A minibinder for a Microbacterium acylphosphatase

The starting design is an 86-residue minibinder that lays two helices against an acylphosphatase from Microbacterium. All structures and binding effects described here are predictions, and none has been measured.

Target sequence: MRRVRVVVEGVVQGVGFRWSTARQAERRDVVGWVRNAGADRVEAELEGGSDAVDAVVDWMRQGPTGSRVDDIAIEEIAPTGATAFELRPSV

Starting design: QLTEEQYSIRLRRLRRTKDLLLISFYYLMKRAREAARAAAGAGEEGEEEEEELEEEEEEAFQEFNRLLRRIFGRLERRLLRALVAQ

Modelled complex:
């Protein structure tokens, strides 16, 4: 099991980024959470099999139609044993 | 007429309300999908039906998101006008 913290920055809010990220994660049995942060960021934590986590991250590099990802930061963090993927309130 | 502080508080409330509506929509659609999956048998027809439902869910989300952006955009503009009407 592997867990990462991901921050994407750009035109990434109001375009269904959180919804699409959650769908991608659930299709691959990746757990964690996603939220909007500030005016131009989406933050997530992704936990699952290494290949599955990589697939969700790769999708997040592109984002949904209508988005523009200007930057992505990925940090390895300790797995938490989470059991579900959550959409969290914006911060 | 609003002060900057009053404007800021009300704007945050509007954006939080929109945010919670979108999050609620996601979980309601997820529950509907799970109920449909539990009713569907395993096999090729069940998988094809689930793919069609996922496409319909994406379309429904986009429609709902557009509606919320239109409504809340109008409310935010009204709020901004109350701040700058001096």

On the binder's first helix, Asp19 forms a salt bridge with the target's Arg18 and hydrogen bonds to its Ser90, while Ile23 rests against the target's Leu87 and Pro89. The binder's Phe25, Tyr26, Met29 and second-helix Phe61 gather around the target's Trp19. Nearby, the binder's Lys30 and Arg33 pair with the target's Glu26, and its Glu57 with the target's Arg23.

Each mutant is made from the working design, the best so far, and compared with it. Substitutions always name binder residues and are carried forward only where stated.

Asp19Glu + Phe25Tyr is predicted to weaken binding greatly. The longer Glu19 still hydrogen bonds to the target's Ser90 but loses the salt bridge with its Arg18, and Tyr25 only grazes the target's Trp19. Keeping a charge or a ring evidently need not preserve the fit.

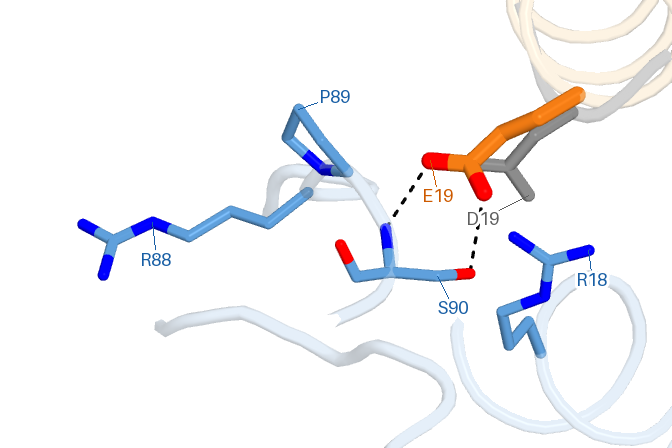
Asp19Glu beside the target's Arg18, Pro89 and Ser90, with the old side chain gray, the new one orange and target residues blue. The close-ups each come from a single predicted structure, whose polar contacts are dashed; some don't hold up in repeat predictions, and the text doesn't count them.

Ile23Trp + Tyr26Leu + Phe61Leu is predicted to diminish binding sharply, and no reliable pose emerges. Tryptophan may be too bulky where isoleucine met the target's Leu87 and Pro89, while the leucines remove aromatic rings from around its Trp19.

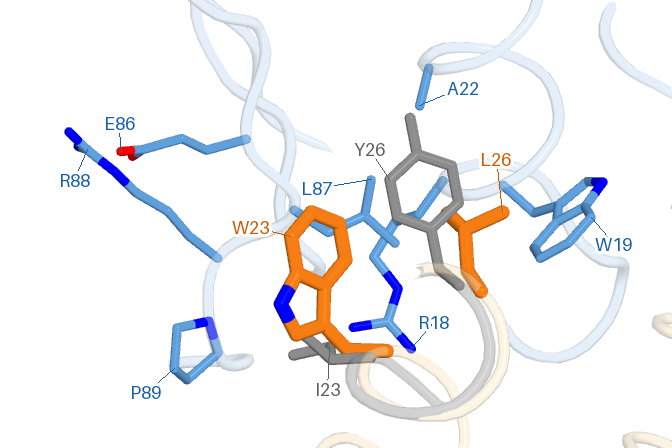
Ile23Trp and Tyr26Leu overlaid on the earlier pose, near the target's Trp19, Ala22, Leu87 and Pro89.

With Arg33Gly + Glu57Ile, predicted binding is weaker. The salt bridges to the target's Glu26 and Arg23 from these positions disappear, and glycine may also loosen the helix. Ile57 now leans on the target's Trp19 and the binder's Glu58 takes over Arg23, apparently without making up the loss.

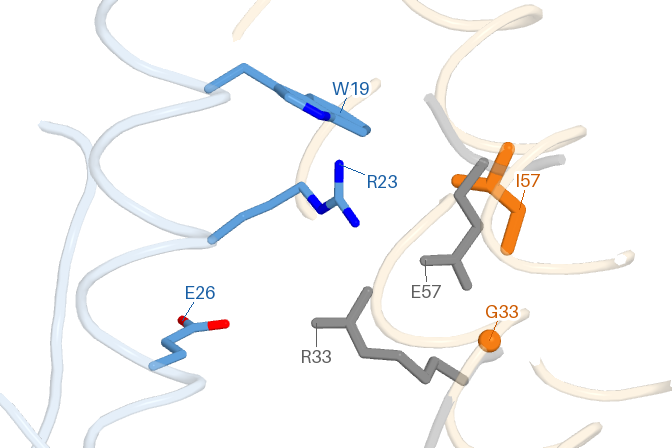
Glu57Ile and Arg33Gly with the target's Trp19, Arg23 and Glu26.

Asp19Glu + Ile23Thr + Phe61Val is predicted to weaken binding severely, leaving the placement uncertain. Besides lengthening the acid that paired with the target's Arg18, it shrinks nonpolar side chains that covered the target's Leu87 and Trp19. Any of these could be responsible.

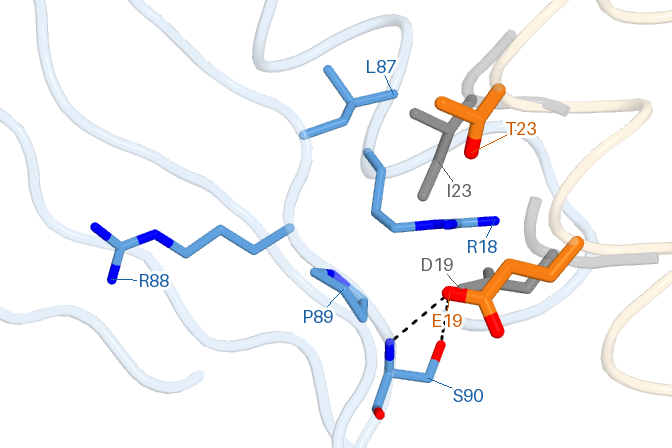
Asp19Glu and Ile23Thr near the target's Arg18, Leu87, Pro89 and Ser90.

For Ile23Lys + Tyr27His, predicted binding is much weaker, with no dependable pose. Lysine brings a charge to the target's nonpolar Leu87 and Pro89, and histidine may be too short to repeat the tyrosine's hydrogen bond to the Leu87 backbone.

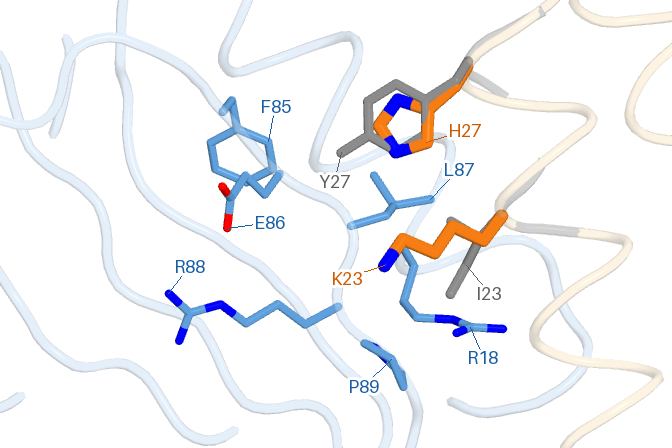
Ile23Lys and Tyr27His overlaid on the earlier pose, beside the target's Leu87, Arg88 and Pro89.

Lys30His + Glu54Asn is predicted to diminish binding greatly, and the complex cannot be modelled with confidence. Lys30 paired with the target's Glu26, and Glu54 lay against its Arg23. Shorter, largely neutral replacements probably suit these charged partners less well.

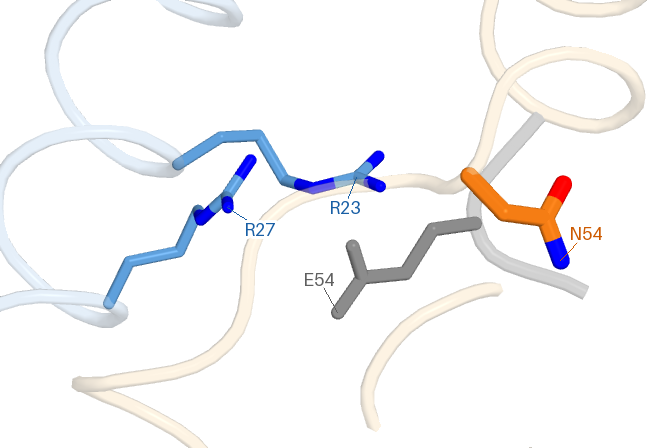
Glu54Asn overlaid on the earlier pose, with the target's Arg23 and Arg27.

Predicted binding is far weaker for Asp19Glu + Tyr26Arg + Glu58Arg, which has no trustworthy pose. It removes the ring that spanned the target's Trp19, Ala22 and Leu87, along with the acid that hydrogen bonded to Trp19. The new arginines may also be repelled by the target's Arg18 and Arg23.

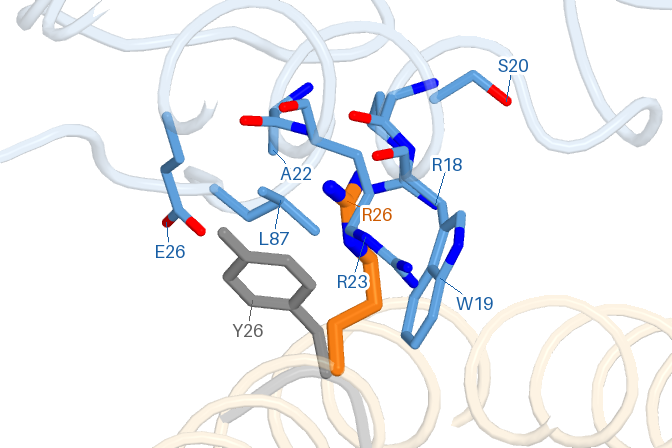
Tyr26Arg overlaid on the earlier pose, among the target's Trp19, Ala22, Glu26 and Leu87.

Ile23Leu + Glu57Arg is predicted to weaken binding by a wide margin. Leucine keeps the contacts with the target's Leu87 and Pro89, so suspicion falls on the charge reversal. Arg57 gives up the salt bridge to the target's Arg23 and merely brushes its Trp19.

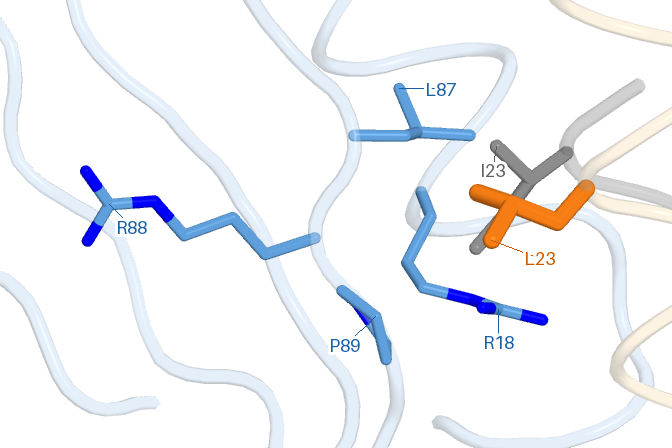
Ile23Leu against the target's Leu87 and Pro89.

Arg33Gln + Asn65Tyr is predicted to diminish binding. Tyr65 keeps the asparagine's hydrogen bond to the backbone of the target's Gly14 and adds packing there, but neutral Gln33 lets go of the target's Glu26. The binder's Phe25 also slips off the target's Trp19, and these losses seem to outweigh the gain.

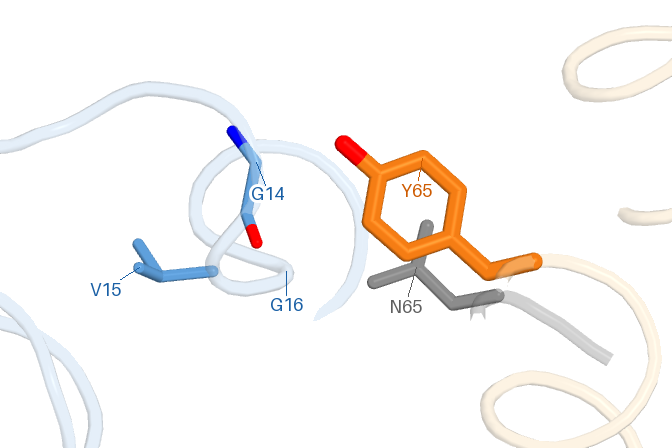
Asn65Tyr beside the target's Gly14, Val15 and Gly16.

With Glu54Ser + Asn65Leu, predicted binding is weaker, and the binder adopts a different pose. Ser54 no longer holds the target's Arg23. Leu65, whose side chain cannot hydrogen bond, leaves the target's Gly14 and ends up against its Glu26. The original polar contacts may have helped position the second helix.

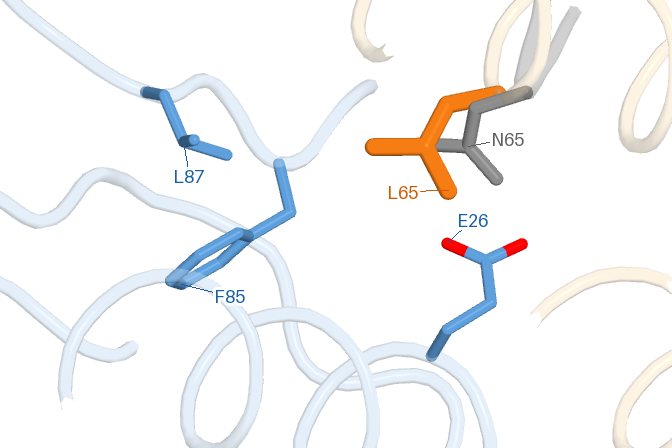
Asn65Leu near the target's Glu26, Phe85 and Leu87, with the old binder overlaid on the new pose.

Asp19Leu + Phe25Asp is predicted to weaken binding drastically, and no convincing pose is found. The chemistry looks mismatched at both sites, with a nonpolar group facing the target's Arg18 and Ser90, and an acid replacing the ring against its Trp19.

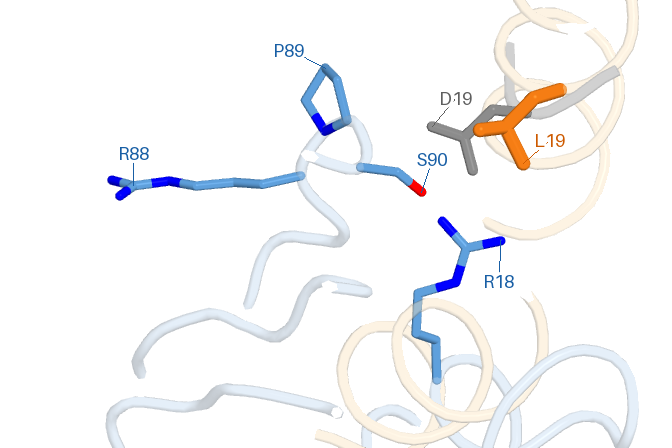
Asp19Leu overlaid on the earlier pose, near the target's Arg18 and Ser90.

Predicted binding is much weaker with Glu58Ile + Asn65Thr, and the pose is unresolved. Isoleucine cannot repeat the glutamate's hydrogen bond to the target's Trp19, and threonine may fall short of its Gly14. Both also branch close to the backbone, which helices tend to disfavor.

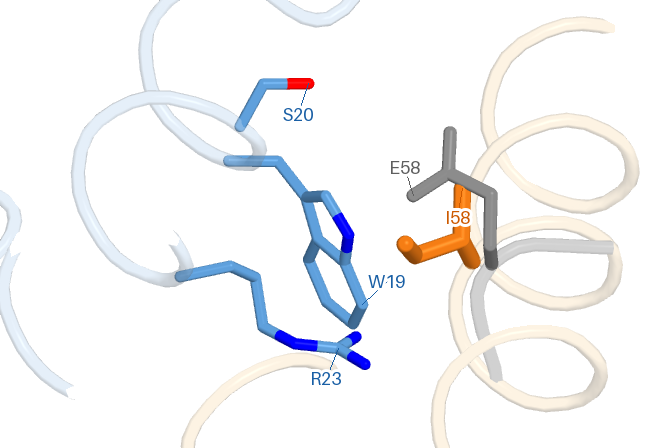
Glu58Ile overlaid on the earlier pose, with the target's Trp19, Ser20 and Arg23.

Asp19His + Glu57Asp is predicted to diminish binding steeply, without a credible pose. Histidine removes the negative charge facing the target's Arg18, while aspartate keeps the charge facing its Arg23 but may lack the reach.

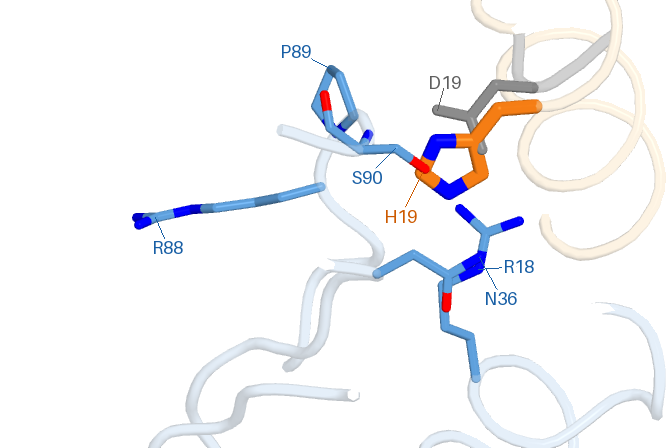
Asp19His overlaid on the earlier pose, near the target's Arg18, Pro89 and Ser90.

Phe61Tyr + Leu68Gln is predicted to boost binding. Tyr61 keeps a ring against the target's Trp19 but leaves its Gly16, and position 68 has no lasting target contact before or after. The gain may come from a reseating of the first helix, where Leu22 now meets the target's Leu87, and Tyr26 packs against the target's Glu26 and hydrogen bonds to its Phe85 backbone. The binder's Tyr27 loses its bond to the Leu87 backbone. Neither substitution can be credited alone, and both enter the working design.

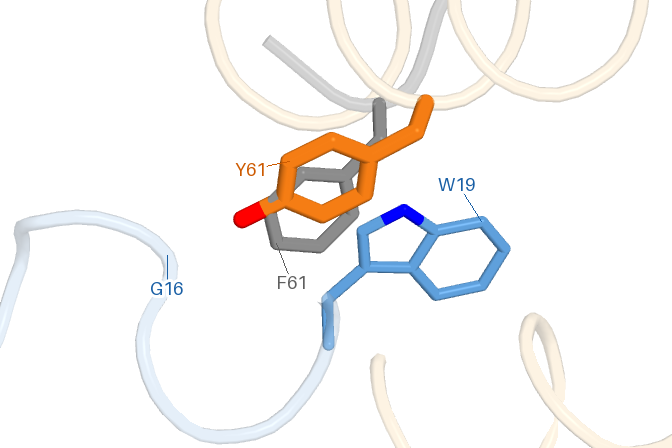
Phe61Tyr with the target's Gly16 and Trp19.

Ile23Val + Tyr61Gly + Leu80Met is predicted to weaken binding. Val23 only skims the target's Leu87, Arg88 and Pro89, and position 80 stays out of contact. Glycine strips a ring from the target's Trp19, a plausible cause, and the newly gained contacts of the binder's Tyr26 are lost.

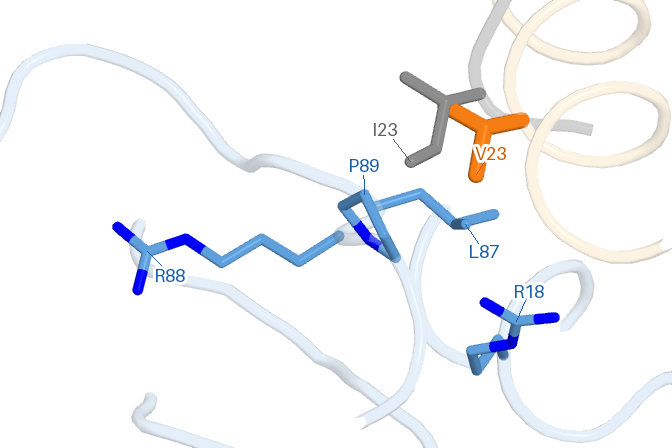
Ile23Val near the target's Arg18, Leu87, Arg88 and Pro89.

Ile23Val + Asn65Arg + Arg69Lys is predicted to strengthen binding. In the working design, Asn65 and Arg69 have no steady hold on the target. Arg65 now lays its long side chain against the target's Val15, while Lys69 just brushes its Gly14. Val23 packs only against the target's Pro89, but the binder's Leu20 joins it there, and the binder's Arg16 hydrogen bonds to the target's Ser90 backbone. Valine is thus tolerated, which points to Tyr61Gly as the likelier problem in the previous mutant. All three substitutions join the working design.

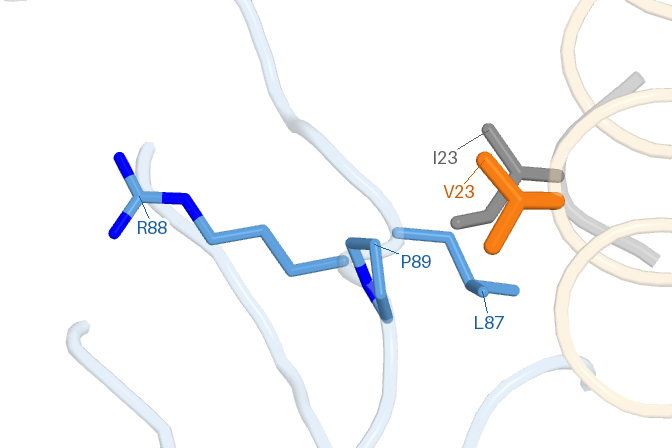
Ile23Val beside the target's Leu87, Arg88 and Pro89.

Ala42Gly + Glu50Lys leaves predicted binding essentially unchanged. Neither position, one in the connecting loop and one in the second helix, engages the target before or after. The binder's Glu54 regains a backbone hydrogen bond with the target's Arg23, to no clear benefit, and the working design stays as it is.

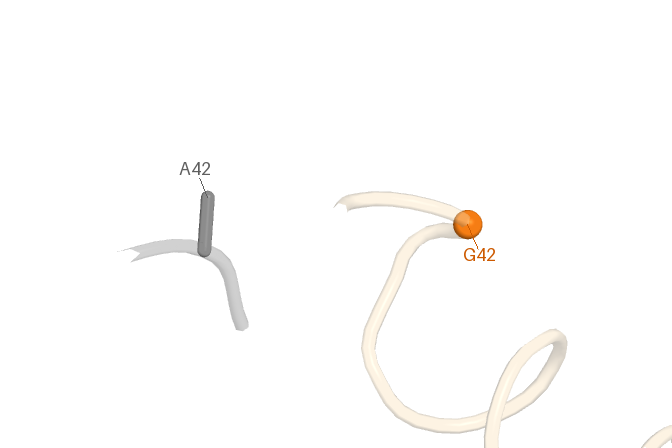
Ala42Gly with the old binder overlaid on the new pose and no target residue close enough to draw.

Glu54Lys + Glu58Arg is predicted to diminish binding. In the working design, Glu54 forms a salt bridge with the target's Arg27, and Glu58 hydrogen bonds to its Trp19. Neither replacement keeps a steady contact, probably because positive charges suit this arginine-rich face poorly.

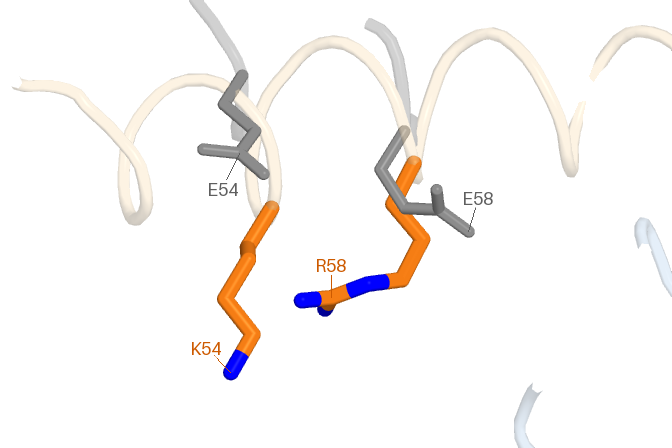
Glu54Lys and Glu58Arg with the old binder overlaid on the new pose and no target residue close enough to draw.

The best design overall carries Ile23Val + Phe61Tyr + Asn65Arg + Leu68Gln + Arg69Lys. Its predicted binding is far stronger than that of the starting design, and its interface is modelled with confidence.

Final design: QLTEEQYSIRLRRLRRTKDLLLVSFYYLMKRAREAARAAAGAGEEGEEEEEELEEEEEEAYQEFRRLQKRIFGRLERRLLRALVAQ

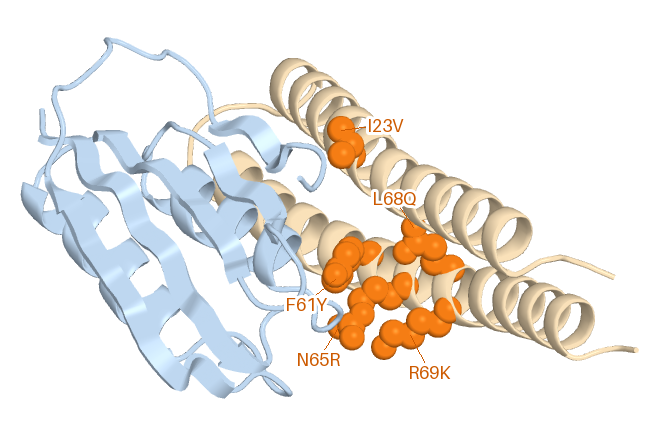
The final complex, with the target pale blue, the binder pale orange and side chains that differ from the start as orange spheres.

The predictions favor a binder that surrounds the target's Trp19 with aromatic rings at positions 25, 26 and 61, supported by Met29 and a hydrogen bond from Glu58. The binder's Tyr26 is especially well connected, also reaching the target's Glu26, Phe85 and Leu87. Modest nonpolar side chains at binder positions 20, 22 and 23 cover the target's Leu87 and Pro89, and the binder's Arg65 extends the interface to the target's Val15.

Around this core, the predictions favor complementary charges of the right length: Asp19 for the target's Arg18 and Ser90, Glu54 and Glu57 for its Arg27 and Arg23, and Lys30 and Arg33 for its Glu26. They disfavor replacing Asp19, removing the rings around the target's Trp19, putting a very bulky or charged residue at binder position 23, and turning the binder's acids at 54, 57 or 58 positive. Because every mutant combines substitutions, these preferences for individual positions remain inferences.